User: Which surface does this nanobody cover on its target, a PH (Pleckstrin Homology) domain-containing protein from Actinomycetes?

Target sequence: MPSIELDRERSVLRVTFSAFERLMMLRRRPLEVPFAAVTTVSAEPGWTSQVLGIRKGLVVSGYLKLATFRHPDGTRRLVTMRRGRPLLRIRLSQQTYDELLLSTPEAPALATALDRARGVSS

Starting nanobody: QLQLVESGGGLVQAGGSMRLSCAASGSIINYVDGWHRQAPGKQRELVAAIFLDATAYDDSVKGRFTISRDNTKNTVYLQMNSLKVEDTAVYYCARVKIGYGGNLDYWGQGTQVTVSS

Predicted structure:
Amino acid sequence: MPSIELDRERSVLRVTFSAFERLMMLRRRPLEVPFAAVTTVSAEPGWTSQVLGIRKGLVVSGYLKLATFRHPDGTRRLVTMRRGRPLLRIRLSQQTYDELLLSTPEAPALATALDRARGVSS
Amino acid sequence: QLQLVESGGGLVQAGGSMRLSCAASGSIINYVDGWHRQAPGKQRELVAAIFLDATAYDDSVKGRFTISRDNTKNTVYLQMNSLKVEDTAVYYCARVKIGYGGNLDYWGQGTQVTVSS
Repeated sequence: MPSIELDRERSVLRVTFSAFERLMMLRRRPLEVPFAAVTTVSAEPGWTSQVLGIRKGLVVSGYLKLATFRHPDGTRRLVTMRRGRPLLRIRLSQQTYDELLLSTPEAPALATALDRARGVSS
Repeated sequence: QLQLVESGGGLVQAGGSMRLSCAASGSIINYVDGWHRQAPGKQRELVAAIFLDATAYDDSVKGRFTISRDNTKNTVYLQMNSLKVEDTAVYYCARVKIGYGGNLDYWGQGTQVTVSS
């Protein structure tokens, strides 16, 4: 599962991937997005069945997604999702990805913290 | 086309060790190899995965289990040490193609691992 941190000094969300995750998604650097780019954030108890579109990466049927997806409507998603783990859903504006789906045991706490951080004037 | 054959399962006492093998036929290019397990009454879960030199493990087995691959024999191994009763399950090897499109999963038939106290 990726490492997810809020860098409050720089007002960015930073997602750091393991070596395995980087290989599956062909990503070499951490993902950083400004708090201001976050339009919604929520936590879900686990796996979503929503249609994601064409994948680039790894999907193990019903158990693991480590991939980027492009939906026919043009929506781009970065997905690191694992069955049986809470899911953090982050909607973004004007970023490479329109939405992040990230499994982490800290999803509820991160959702609350990020929702606060995105709403604070600097 | 792709065939996966597990071996090495059986009965072992808690604290013991066991090595599972998964012999594959066919291409190894762009495949992720993995071990999954299913305990009675539970959902199948990922135990370990390997691609090139990169590995991933479930937290419950970190430090106890090691996945490895011998490319010359097209064989994937799971070394299981410090076994616990909770590790009792049917273990499946899987090979999953990385890429675009739908699911391209290949699964073995499974091998029973039973850990007795």

Advisor: It covers a hydrophobic patch formed by the target's helical F20, L23 and M24 and strand residues L58, V60 and Y63, with R55 and R82 adding positive charge. Numbering is sequential along each chain, with no antibody scheme. Nothing here is measured in a lab: the structures are predicted, and each effect is judged from the computed interface.

User: What do V96I and G101Y do in the binder's CDR3?

Advisor: V96 rests on target L58 and V60, while G101 only grazes target R55. The mutant is predicted to bind more tightly and becomes the current lead. I96 and Y101 keep much the same contacts. Elsewhere, binder Q43 and R44 gain hydrogen bonds to target R83 and binder L52 meets target L23, while CDR3 gives up some bonds to target R55 and S61. The nanobody may settle differently, but neither substitution can be credited alone.

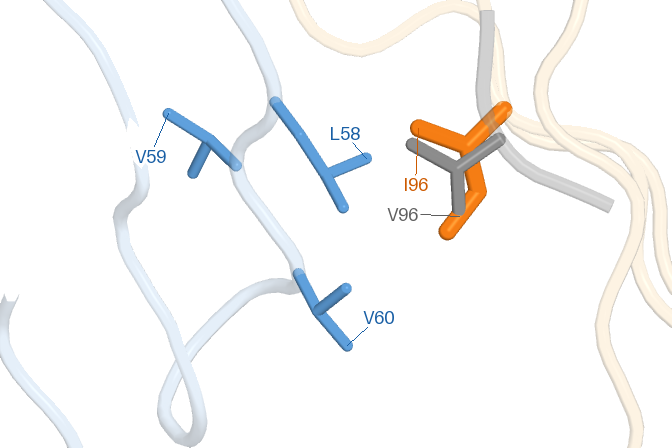
V96I is shown with the old side chain in gray, the new one in orange, and target L58, V59 and V60 in blue. Only one of the repeated predictions is pictured each time, with dashes for its possible hydrogen bonds; some don't hold up in repeat predictions, and the text doesn't count them.

User: What about L52F with I98L?

Advisor: L52 in CDR2 touches target L23, and I98 in CDR3 lies against target M24 and G57. Predicted affinity decreases sharply, so the lead stands. F52 finds no stable partner, L98 adds target L58, and binder D58 and D59 lose polar links to target Y63 and R85. Both substitutions remain hydrophobic, which suggests a problem of shape.

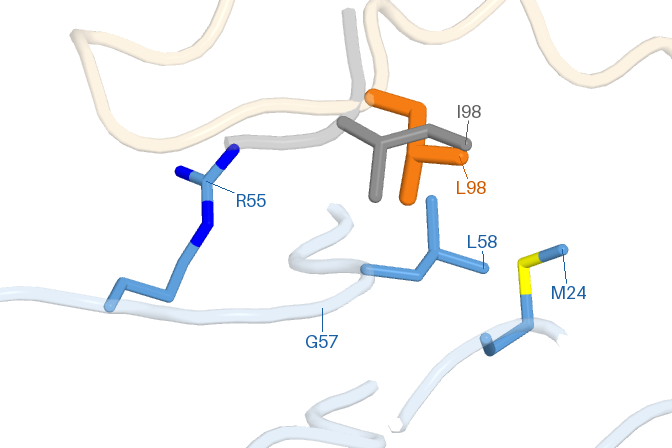
I98L is shown with target M24, R55, G57 and L58.

User: And T55F with I98H?

Advisor: T55 in CDR2 brushes target F20, and I98 sits on target M24 and G57. This mutant scores far below the current lead. F55 stays peripheral, while H98 hydrogen-bonds to the backbone of target L23 and M24 but leaves G57. Framework contacts with target R83 also drop away. A polar ring may be a poor replacement for isoleucine here, though its effect is not isolated.

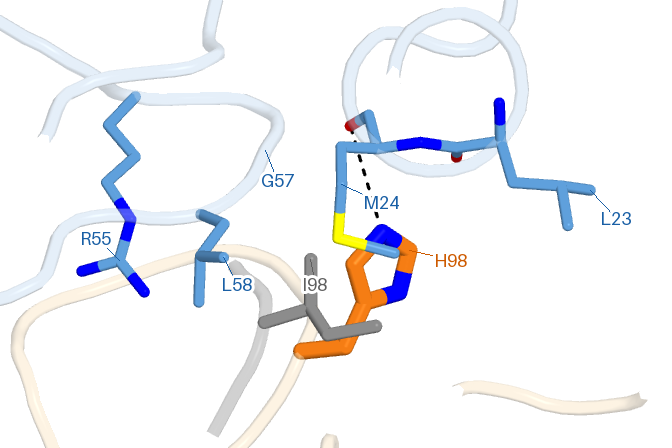
I98H appears among target L23, M24, R55, G57 and L58.

User: How does A54I fare alone?

Advisor: A54 in CDR2 nestles against A19 and F20 of the target helix. The substitution is predicted to impair binding severely. The mutant cannot be placed reliably on the target, so its contacts are unknown. A branched side chain probably needs more room than the helix leaves.

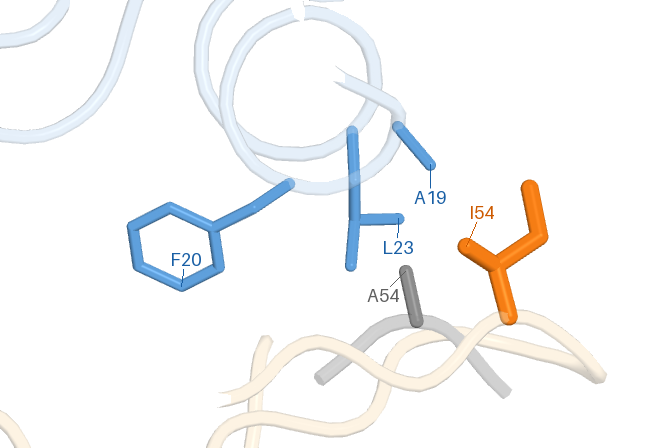
A54I is shown beside target A19, F20 and L23.

User: What happens with A56L?

Advisor: A56, also in CDR2, touches target F20. The predicted effect is positive, and this mutant becomes the current lead. L56 still meets target F20, and binder D59 gains a salt bridge to target R82. Leucine likely buries more of the aromatic ring than a methyl group can.

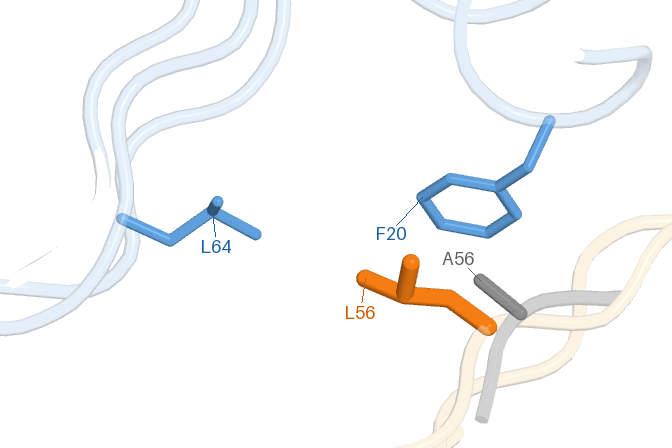
A56L is drawn with target F20 and L64.

User: What about V32Y with A54P?

Advisor: V32 in CDR1 contacts target F20, M24 and L58, and A54 adjoins target A19 and F20. The pair is predicted to bind far more weakly, and no dependable arrangement of the complex emerges. Tyrosine may crowd the patch, or proline may distort CDR2.

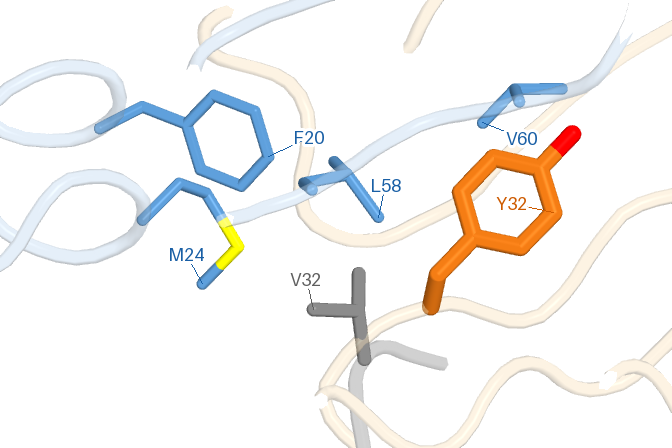
V32Y appears with target F20, M24, L58 and V60.

User: And L56F with L104P?

Advisor: L56 leans on target F20, while L104 in CDR3 has no lasting contact with the target. Predicted affinity increases, and both substitutions enter the current lead. F56 now spans target F20, Y63 and L64, whereas P104 still lacks a partner. An aromatic ring bridging helix and strand is the plausible reason, although proline could contribute by shaping its loop.

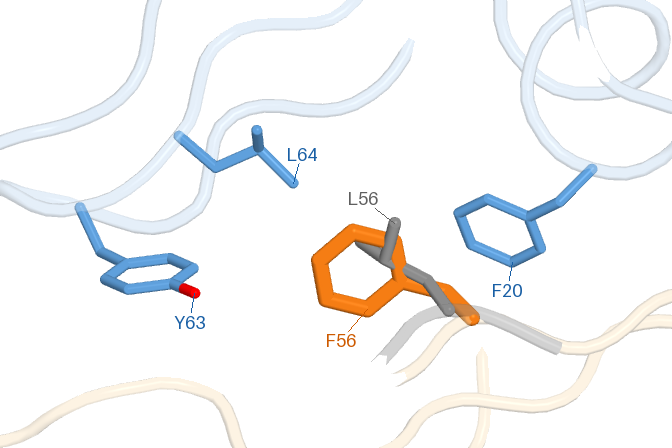
L56F is shown with target F20, Y63 and L64.

User: How do F56Y and G99Q compare?

Advisor: F56 touches target F20, Y63 and L64, and the backbone of G99 in CDR3 hydrogen-bonds to target R55 and G57. Predicted affinity is essentially unchanged, so the lead stays. Y56 loses target Y63 and Q99 only skims its partners, but binder I98 picks up a backbone bond to target G57 and binder F51 reaches target F20. These gains may offset the losses.

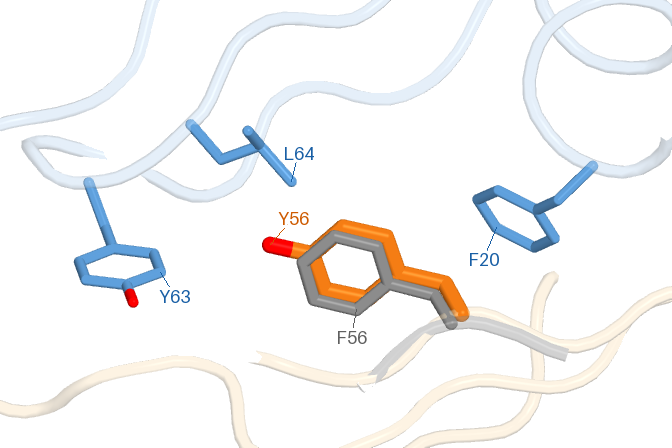
F56Y is drawn beside target F20, Y63 and L64.

User: What do D58F and K97D do?

Advisor: D58 in CDR2 hydrogen-bonds to target Y63 and forms a salt bridge with target R82. K97 in CDR3 bonds through its backbone to target R55, despite their like charges. The predicted effect is strongly negative. D97 preserves the backbone bond, but F58 merely rests against target Y63, which binder F56 no longer touches. Losing the aspartate's polar links is the likelier cause.

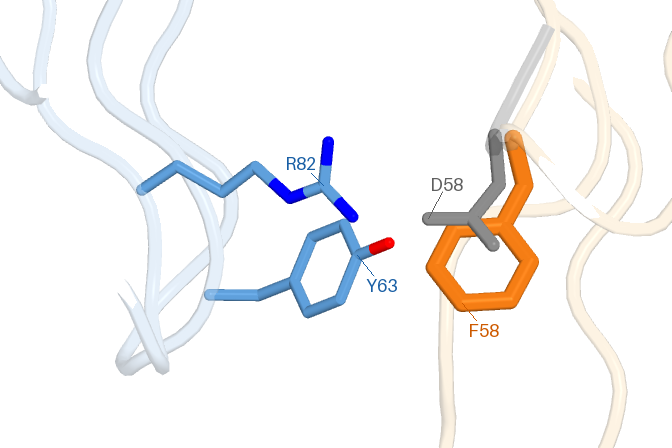
D58F is shown with target Y63 and R82.

User: What about F56L with I98Y?

Advisor: F56 bridges target F20, Y63 and L64, and I98 covers target M24 and G57. The mutant scores below the current lead. L56 retains only target F20, while Y98 adds target L58, and the salt bridge from binder E45 to target R83 disappears. This fits a preference for an aromatic at binder position 56, though the tyrosine may share the blame.

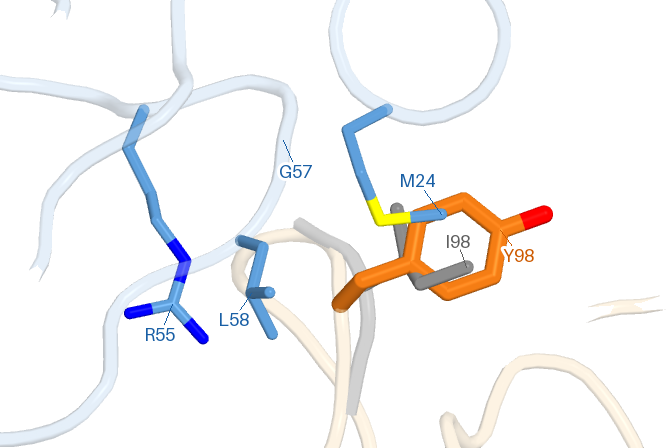
I98Y appears with target M24, R55, G57 and L58.

User: And K97P alone?

Advisor: K97 holds its positive charge near target R55 while bonding to it through the backbone. The mutant scores level with the current lead and is not kept. P97 maintains that bond, suggesting that the main chain matters more here than the side chain.

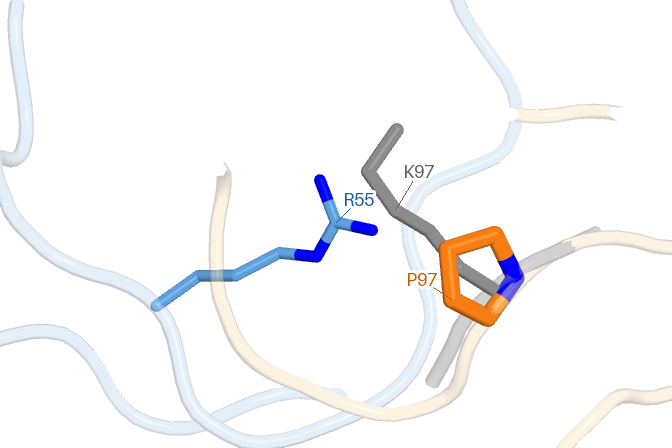
K97P is drawn next to target R55.

User: What does V32L do?

Advisor: V32 sits among target F20, M24 and L58. The predicted effect is neutral, and valine stays. L32 reaches the same residues, while binder A54 loses target A19 and binder I98 loses target G57. A slightly larger aliphatic group seems to fit through small adjustments nearby.

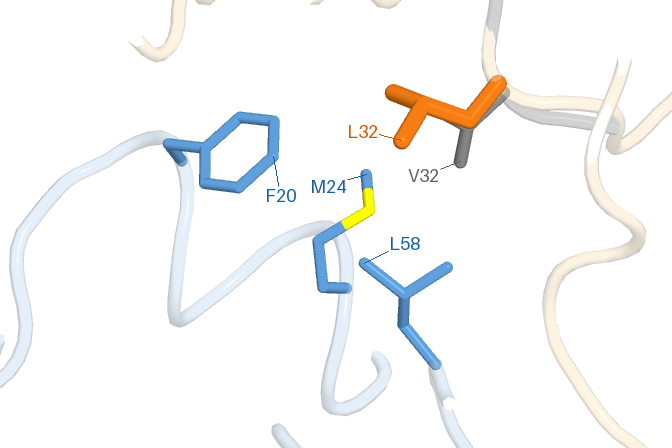
V32L is shown among target F20, M24 and L58.

User: How about V32E with D58E?

Advisor: V32 faces that same hydrophobic cluster, and D58 links to target Y63 and R82. Predicted affinity decreases steeply, and the binder's placement becomes too uncertain for contacts to be read. Burying a charge at binder position 32 is probably costly, but the longer acid at 58 might also fit badly.

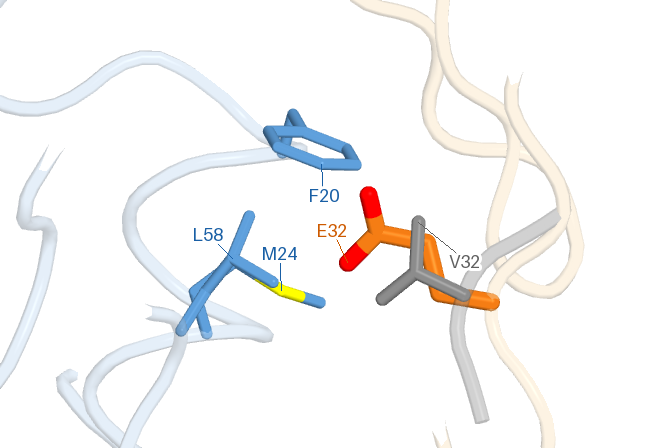
V32E is shown with target F20, M24 and L58, with the mutant laid onto the earlier design's pose.

User: And I50V with T55F?

Advisor: Both CDR2 residues make only glancing contact with target F20. The mutant is predicted to bind about as tightly as the current lead, which is retained. V50 has no consistent contact, and F55 remains marginal, so these side chains probably contribute little. That also points to I98H as the likelier culprit in its earlier pairing with T55F.

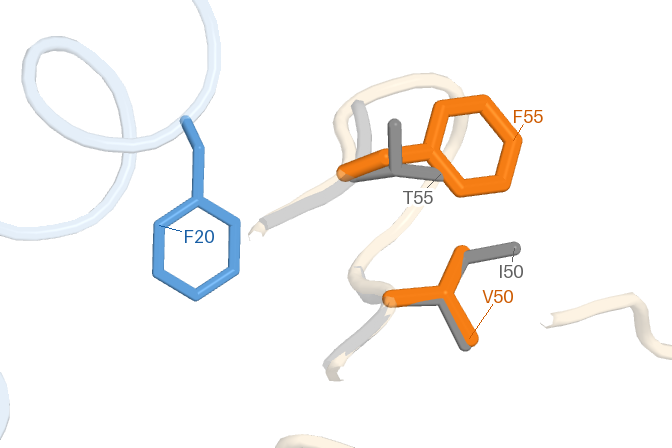
T55F and I50V are drawn with target F20.

User: What happens with F51V and I96T?

Advisor: F51 in CDR2 lies on target L23 and M24, and I96 touches target L58. Together the substitutions are predicted to impair binding greatly. V51 keeps its helix contacts and adds target F20, but T96 disengages, and binder K97 and G99 lose their backbone bonds to target R55. A smaller, polar residue may leave CDR3 unsupported, while losing the ring of F51 may also cost buried surface.

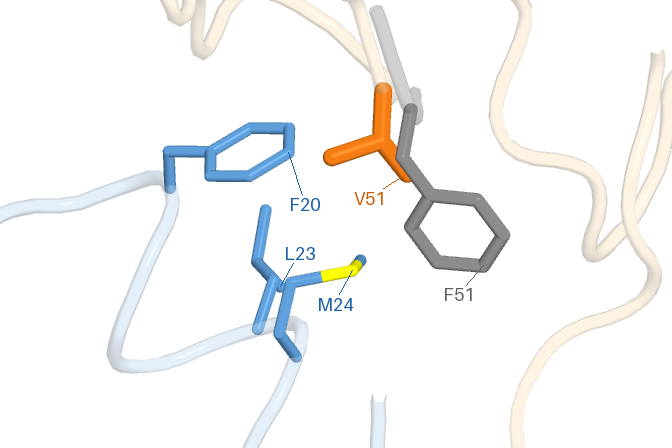
F51V appears beside target F20, L23 and M24.

User: What about V32H with A54M?

Advisor: V32 meets target F20, M24 and L58, while A54 is close against target A19 and F20. The mutant scores far below the current lead and yields no trustworthy binding geometry. Crowding by methionine would agree with A54I, though a polar histidine on the hydrophobic patch could also be responsible.

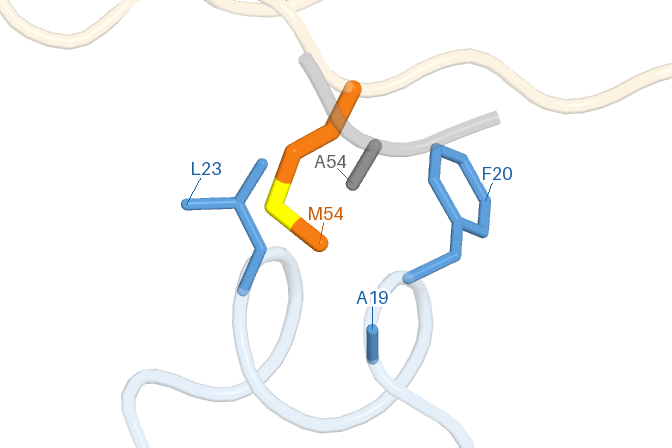
A54M is shown with target A19, F20 and L23.

User: How does K97A fare?

Advisor: K97 offers its backbone to target R55, with the like charges close together. Predicted affinity holds steady, and the lead is unchanged. A97 keeps the hydrogen bond. As with proline, removing the charge brings no evident benefit, so any repulsion is probably minor.

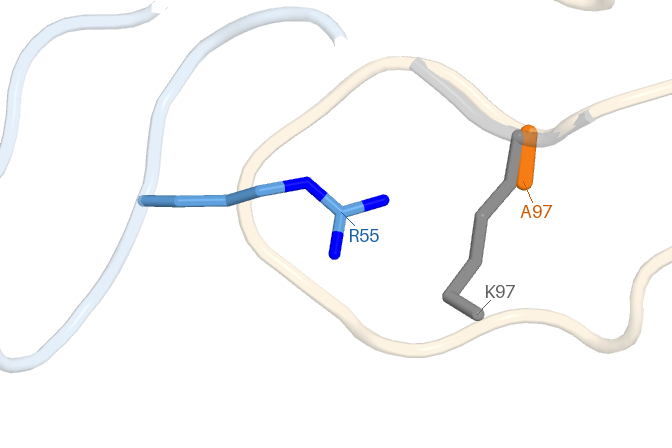
K97A is drawn beside target R55.

User: And D58I?

Advisor: D58 ties CDR2 to target Y63 and R82. This mutant is predicted to bind much more weakly. I58 touches target Y63 but can form neither the hydrogen bond nor the salt bridge. Binder R44 and E45 also lose their bonds to target R83, and binder F56 leaves target Y63. As a lone substitution, it supports the idea that the aspartate organizes this side of the interface.

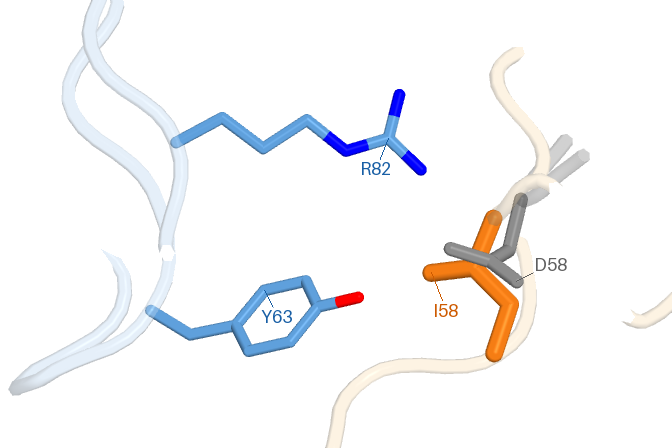
D58I appears with target Y63 and R82.

User: Which design ranks highest overall?

Advisor: It is the one carrying A56F, V96I, G101Y and L104P relative to the start. It is predicted to bind far more tightly than the starting nanobody, and its interface is modelled with confidence.

Final sequence: QLQLVESGGGLVQAGGSMRLSCAASGSIINYVDGWHRQAPGKQRELVAAIFLDATFYDDSVKGRFTISRDNTKNTVYLQMNSLKVEDTAVYYCARIKIGYYGNPDYWGQGTQVTVSS

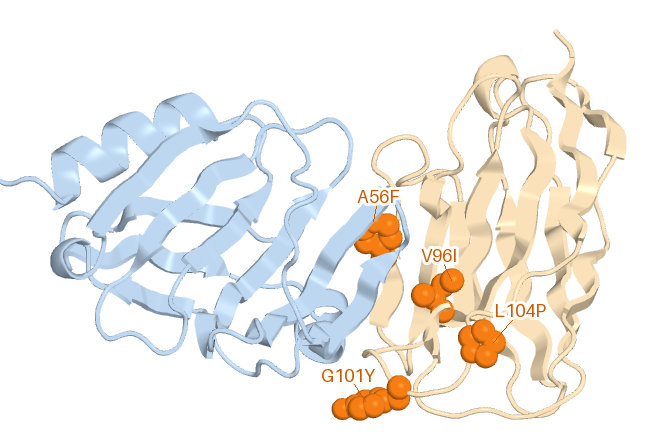
The whole final complex is shown with the target in pale blue, the binder in pale orange, and the side chains that differ from the start as orange spheres.

User: What does this target want from a binder?

Advisor: The predictions favor closely fitted hydrophobic cover over target F20, L23, M24 and L58. On the binder, that means valine or leucine at 32, a small alanine at 54, and an aromatic at 56, where phenylalanine also reaches target Y63 and L64. They favor keeping binder F51, L52, I96 and I98 too, although that evidence comes from paired substitutions.

Around this patch, they favor aspartate at binder position 58 for target Y63 and R82, framework contacts with target R83, and a CDR3 backbone that bonds to target R55 and G57. Binder positions 50, 55 and 97 appear more forgiving. The things to avoid are bulk at binder position 54, a hydrophobic residue at 58, and probably charged residues or large polar rings at 32.